Side-chain preferences of a minibinder against a PadR family regulator

The surface that the binder covered on this PadR family transcriptional regulator had two parts: a helical face bearing tyrosines and aliphatic side chains, and a neighbouring stretch of strands and loop, rich in basic residues, with a proline in the loop. The binder was a helical protein of 93 residues.

Target sequence: MENNAQLLKGVLEYCVLRLIEKEPTYGYEIVMQLKQVGFAEISESTLYPLLLRLEQQEKVTVERRPSPKGPSRKYYVITERGTDSLLDFQQEWNRLCGLVEKIFREDRR

Starting binder sequence: SSPDVEARIAGLRGFVEKQERLLREMRRAPPEEKPEILFRIDFTNQMLHHFAQQDIDAVARSGDREGLRYLRRVVDRLFARAEEIIDAADALM

Predicted structure:
Amino acid sequence: MENNAQLLKGVLEYCVLRLIEKEPTYGYEIVMQLKQVGFAEISESTLYPLLLRLEQQEKVTVERRPSPKGPSRKYYVITERGTDSLLDFQQEWNRLCGLVEKIFREDRR
Amino acid sequence: SSPDVEARIAGLRGFVEKQERLLREMRRAPPEEKPEILFRIDFTNQMLHHFAQQDIDAVARSGDREGLRYLRRVVDRLFARAEEIIDAADALM
């Protein structure tokens, strides 16, 4: 049953961007952190389109960092555009939550 | 080796087997699909490294010194094969 898949993807994209803002990170770590917060159904197939879109929008860059004992890892690093986008999202999210709260707060009689 | 160590090794081999399947898929795939397959190969490698360390730690805590030496040898071989797969996948880009 499809309900709010598009809305959830939009919100999830900013959650991913926020995790990258906290520190440069890589795909598996992002999935682990999202699951730990409560997004139990997140997989690499859900994550890849989000990361691709963030990169295409220049909100993150990709760096391959060397490893002396194994394969290098692709790290995602936030850009200034990404940081600005997070600030804008946070303001709009707070505004939306306030509007919804006003509607749901009405007493039922 | 103990049944616990063998079970752990089987799980770790599963990651490399998945990478092998993804590499074959990547070779068949049109160019626009290859970047996602490469992402999945890299992701699977990150899983391999994570669970290998967990298994090494668990066997070390159990006191099974012979099992630990065997597990480490297998992990070294699996990491080497994963590196070959990633190199081959990078070459397809």
């Amino acid at each position: 049953m499809e309900n709010n898949a598009q809305l959830l993807k939009g919100v999830l994209e900013y959650c991913v961007l926020r995790l990258i803002e906290k520190e440069p990170t890589y795909g598996y770590e992002i999935v682990m952190q999202l699951k730990q917060v409560g997004f139990a159904e997140i997989s690499e197939s859900t994550l890849y389109p989000l990361l691709l879109r963030l990169e295409q929008q220049e909100k993150v860059t990709v760096e391959r960092r060397p490893s002396p004992k194994g394969p290098s890892r692709k790290y995602y690093v936030i850009t200034e555009r990404g940081t600005d986008s997070l600030l804008d999202f946070q303001q709009e999210w707070n505004r939306l939550c306030g509007l919804v709260e006003k509607i749901f707060r009405e007493d039922r009689r | 080796s103990s049944p616990d160590v063998e079970a752990r090794i089987a799980g770790l081999r599963g990651f490399v087997e998945k990478q092998e399947r993804l590499l074959r898929e990547m070779r068949r795939a049109p160019p626009e699909e290859k970047p996602e397959i490469l992402f999945r190969i890299d992701f699977t490698n990150q899983m391999l490294h994570h669970f290998a360390q967990q298994d090494i730690d668990a066997v070390a805590r159990s006191g099974d010194r012979e099992g630990l030496r065997y597990l480490r040898r297998v992990v070294d071989r699996l990491f080497a094969r994963a590196e070959e797969i990633i190199d081959a996948a990078d070459a397809l880009m």

All structures and outcomes here were computed, and none was measured in an experiment. In the starting model, binder helix 2 laid F39 and F43 against the target's helical face and gathered Q46, M47 and H50 around target Y28, while binder D42 and D90 formed salt bridges with target R64. Each design was made from, and compared with, the best one so far, called the reference. At first this was the starting sequence.

For the F39V variant, the predicted binding affinity declined steeply. Binder F39, on helix 2, had rested against target E44, L47, Y48 and L51, and with valine there the binder could not be placed with confidence. A short, branched side chain presumably could not span the patch that the ring had covered.

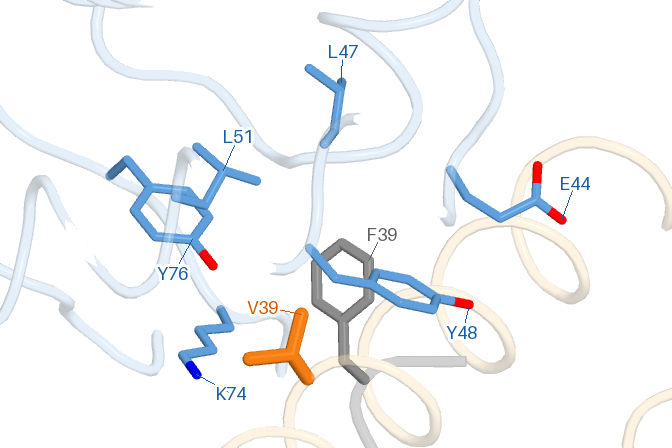
F39V is shown with target E44, L47, Y48, L51, K74 and Y76, with the old side chain in gray, the new one in orange and target residues in blue. The close-ups each come from a single predicted structure, whose polar contacts are dashed; the text goes by what most predictions agree on, which may be fewer bonds.

From what the model said, E83K likely had no effect on binding. Binder E83, on helix 3, only grazed P71 in the target's loop, whereas the lysine lay against it. Neither that closer contact nor the reversed charge seemed to count for much, and the reference stayed as it was.

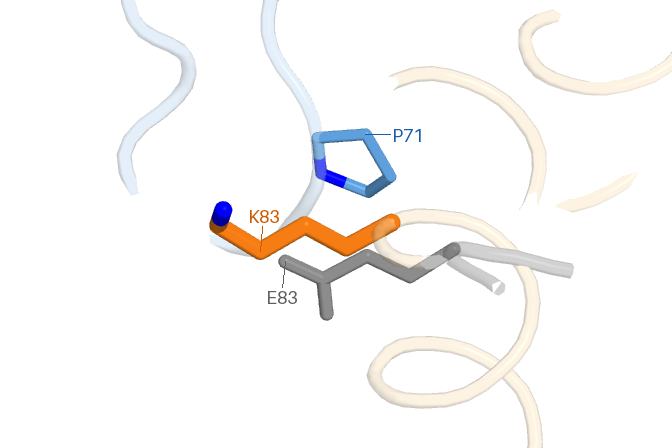
E83K is shown beside target P71.

Probably, F39T left the binder holding the target far less tightly. No reliable arrangement of the complex emerged once the ring had gone from target E44, L47, Y48 and L51. Threonine is about as small as valine and more polar, so it plausibly made a poor cover for this largely hydrophobic patch.

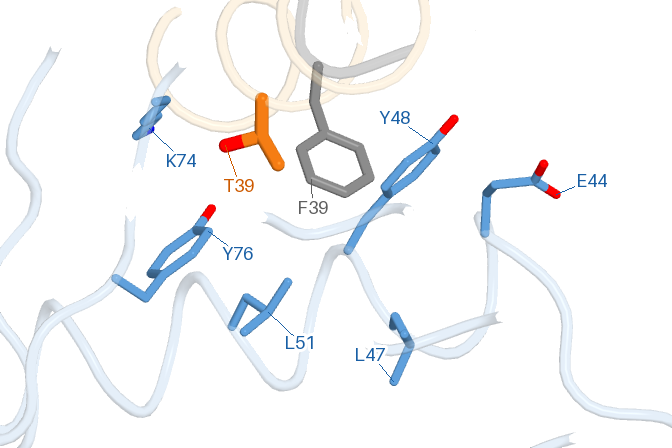
F39T is shown with target E44, L47, Y48, L51, K74 and Y76.

For the H49G variant, the predicted affinity improved greatly. Binder H49, on helix 2, had only brushed target P71 and R73, and the glycine made no lasting contact. The gains appeared on binder helix 3, where A82 settled against target P71 and E83 formed hydrogen bonds to the backbone and side chain of target S72. The histidine may have been keeping the target's loop at a distance, so that removing it outweighed glycine's usual cost in a helix. This design became the reference.

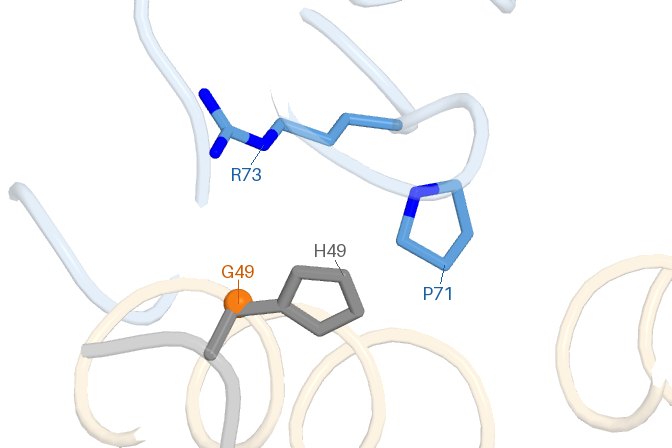
H49G is shown with target P71 and R73.

According to the model, D42P likely diminished binding severely. Binder D42, on helix 2, had paired with target R64 and leaned on target K74, and the proline variant had no dependable docked position. Proline both removes the charge and disrupts a helix's backbone hydrogen bonding, and this design could not separate the two effects.

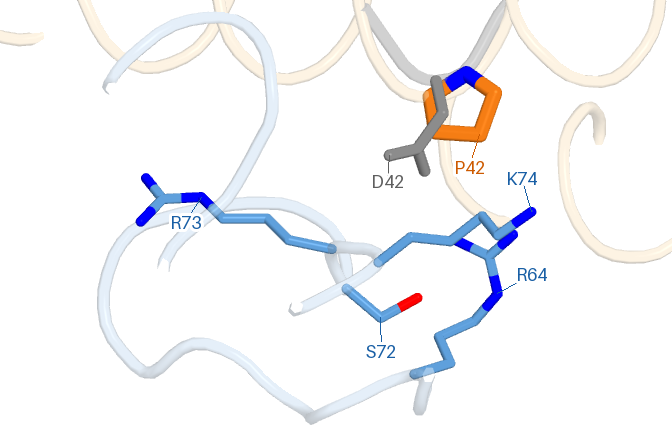
D42P, laid onto the earlier design's pose, is shown with target R64, S72, R73 and K74.

F79M probably left the binder gripping the target about as tightly in the model. On helix 3, methionine covered target G70 and P71 as phenylalanine had. Nearby, binder I86 traded target R64 for P71, and binder N45 and E83 each lost a hydrogen bond to target S72. A flexible hydrophobic chain seemed an adequate substitute for this ring, but the mutation was not kept.

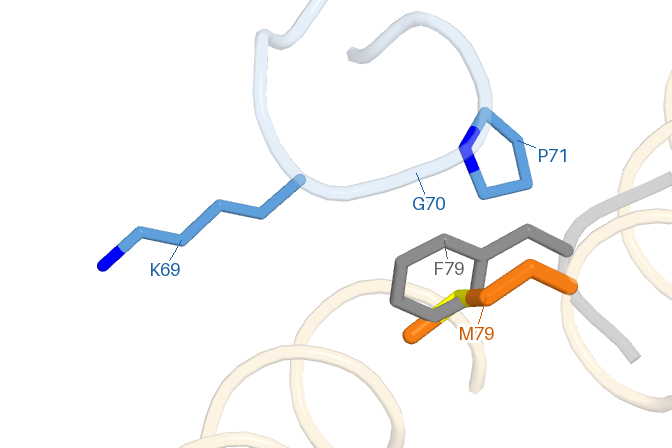
F79M is shown with target K69, G70 and P71.

For the H50S variant, the computed affinity held steady. Binder H50, on helix 2, had touched target Y28 and M32, and the smaller serine reached only Y28. The contact with M32 therefore appeared dispensable, and the reference kept its histidine.

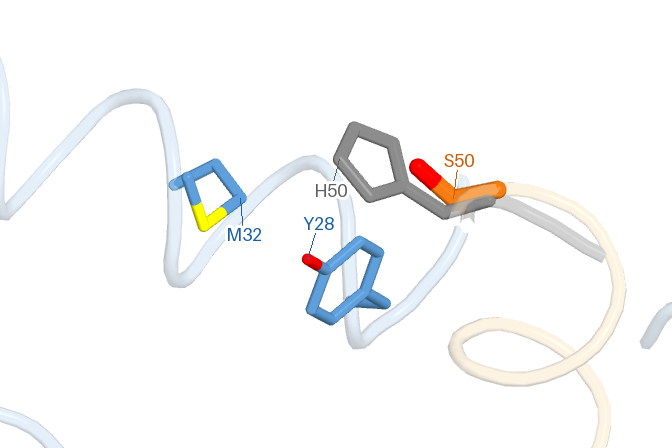
H50S is shown with target Y28 and M32.

The model indicated that F43V likely weakened binding by a wide margin. Binder F43, a helical turn from F39, had stretched across target G27, Y28, V31 and E44. Valine still met G27 and Y28 but fell short of V31 and E44, which suggested that the ring mattered because it filled the space between these parts of the target.

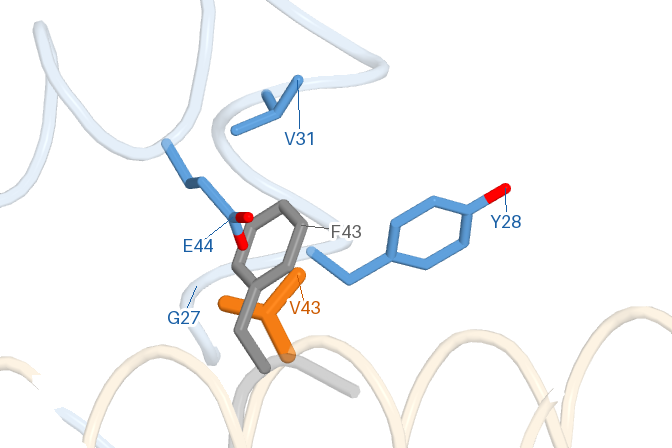
F43V is shown with target G27, Y28, V31 and E44.

F39L was predicted to leave the binder much more loosely bound. Of the phenylalanine's target partners, leucine retained Y48, gave up E44, L47 and L51, and met L52 and K74 instead. Binder R40 and F43 also came against target Y48, hinting that helix 2 had shifted. Even a sizeable hydrophobic residue apparently could not reproduce the fit of the flat ring.

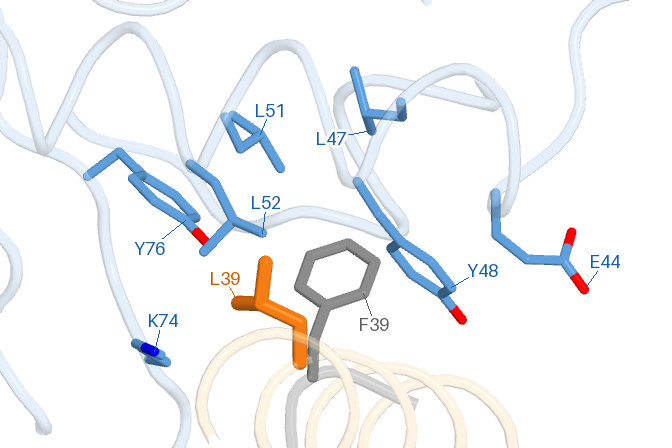
F39L is shown with target E44, L47, Y48, L51, L52, K74 and Y76.

For the E83A variant, the predicted affinity was essentially unchanged. Alanine gave up the glutamate's hydrogen bonds to target S72 and sat against target P71, while binder I86 lost touch with target R64. Those bonds may have been worth little on balance, since a carboxylate must shed water to make them, or the new contact may have compensated. The mutation was not carried forward.

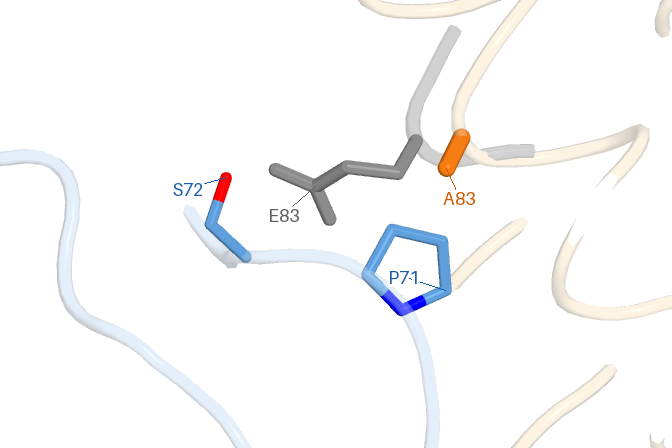
E83A is shown with target P71 and S72.

From what the model said, E83Q likely enhanced binding. Glutamine preserved the hydrogen bonds to the backbone and side chain of target S72 and also lay against target P71. Lysine and alanine had offered only the proline contact, and glutamate in the reference only the bonds, so the advantage plausibly came from having both in a neutral side chain. E83Q joined H49G in the reference.

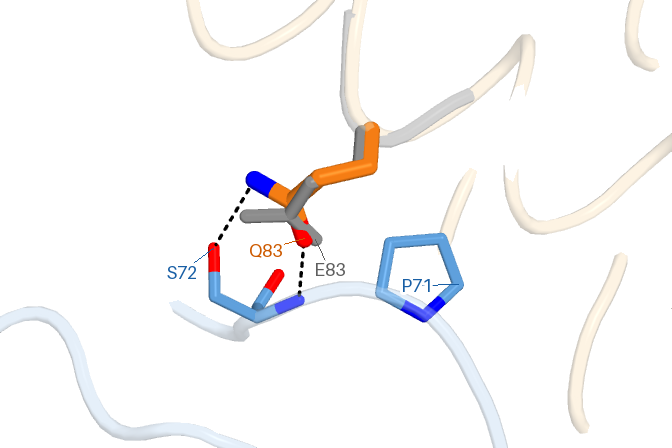
E83Q is shown with target P71 and S72.

Probably, E36K left the modelled binding just as tight. At this helix 2 position, both glutamate and lysine lay along target Y48 and hydrogen bonded to it through the binder's backbone. Neither interaction needs a particular charge, which could explain the indifference, and the glutamate was retained.

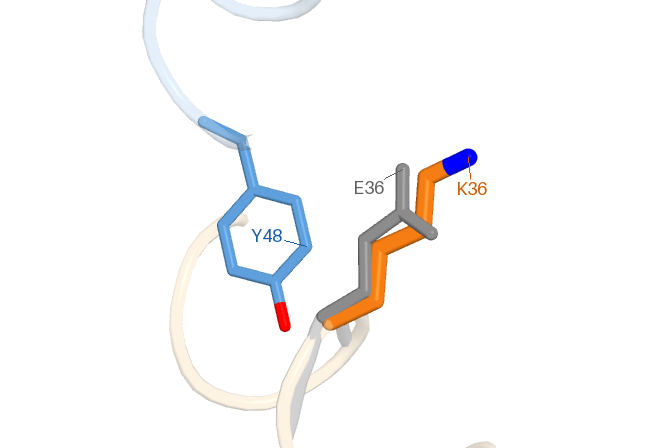
E36K is shown beside target Y48.

For the E17R variant, the expected affinity stayed level. Position 17 lay on binder helix 1, where neither glutamate nor arginine made a persistent contact with the target. The charge reversal presumably had little to act on, and the reference was unchanged.

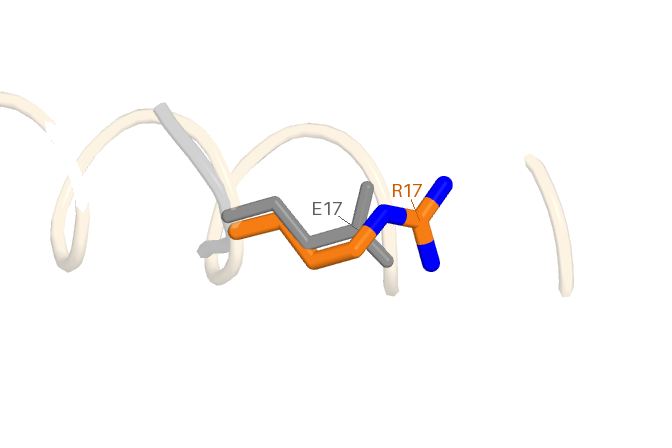
E17R is shown with no target residue close enough to be drawn.

Judging by the model, N45M likely diminished binding. Binder N45, on helix 2, had touched target P71 and hydrogen bonded to the backbone of target S72. Methionine kept the P71 contact and reached target R73 but could not make the bond. Either the missing bond or extra bulk beside the loop could have been responsible.

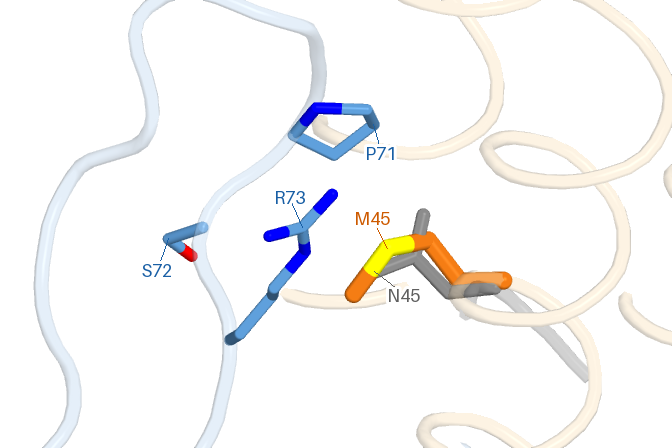
N45M is shown with target P71, S72 and R73.

I86W probably left the binder attached less tightly in the prediction. On helix 3, isoleucine had rested against target R64. Tryptophan did so too, while reaching target K74 and hydrogen bonding to the backbone of target S72. Binder D42 and Q46 gained contact with target R73, and D42 bonded to the backbone of target K74. However, D42 lost its salt bridge to target R64, binder N45 its bond to target S72, and binder F79 its contact with target P71. The bulky indole seemed to displace interactions worth more than those it created.

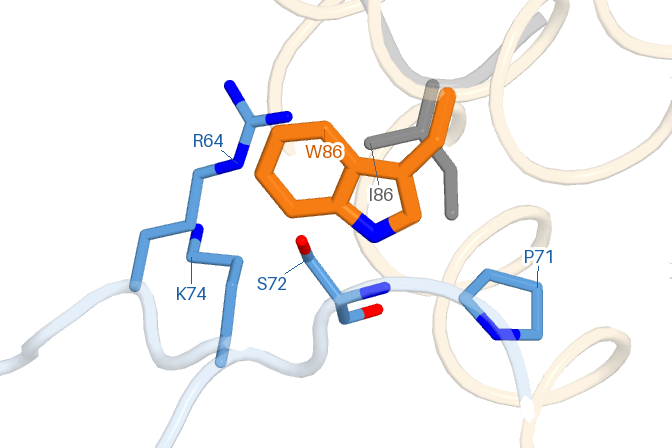
I86W is shown with target R64, P71, S72 and K74.

For the N45G variant, the predicted affinity improved. Glycine lost the asparagine's hydrogen bond to target S72 and only skimmed target P71. Binder I86 moved from target R64 onto P71, while binder Q83 lost its contact with that proline. Because methionine and glycine both removed the bond yet had opposite outcomes, size was the likelier explanation: a smaller residue may have let the target's loop settle more comfortably. N45G was carried forward.

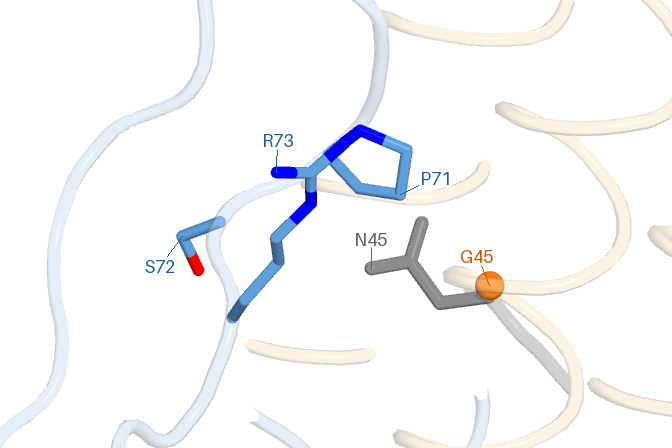
N45G is shown with target P71, S72 and R73.

The best design overall was N45G/H49G/E83Q, which had a confidently modelled interface and was predicted to bind far better than the start.

Final binder sequence: SSPDVEARIAGLRGFVEKQERLLREMRRAPPEEKPEILFRIDFTGQMLGHFAQQDIDAVARSGDREGLRYLRRVVDRLFARAQEIIDAADALM

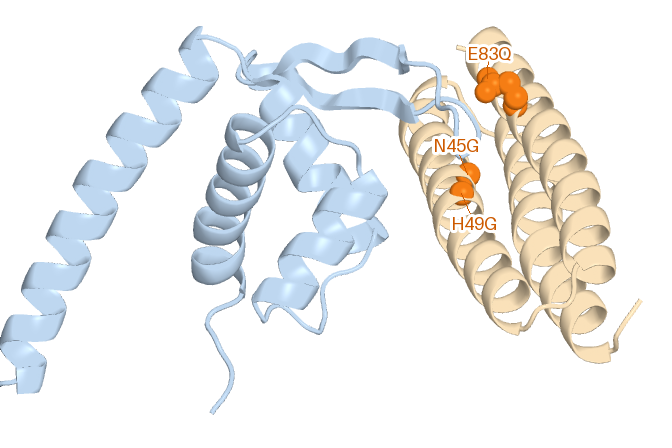
The whole final complex is shown with the target in pale blue, the binder in pale orange and the N45G/H49G/E83Q mutations as orange spheres.

Against the target's helical face, the predictions favored phenylalanine at binder positions 39 and 43, the first over target E44, L47, Y48 and L51, the second over target G27, Y28, V31 and E44. Every smaller replacement tried carried a large predicted cost. Binder Q46 and M47 also lay against target Y28, though neither was varied. Acidic residues at binder 42 and 90 paired with target R64 in the best design, but the value of their charge was never isolated.

Around target P71 and S72, the predictions favored room: glycine at binder 45 and 49, with A82 and I86 from helix 3 against the proline and glutamine at 83 bonding to the serine. Binder positions 17, 36, 50 and 79 each tolerated the one substitution tried. The changes to avoid, by these predictions, were shrinking F39 or F43, putting proline at 42 in the main contact helix, and adding bulk at 45 or 86 beside the target's loop.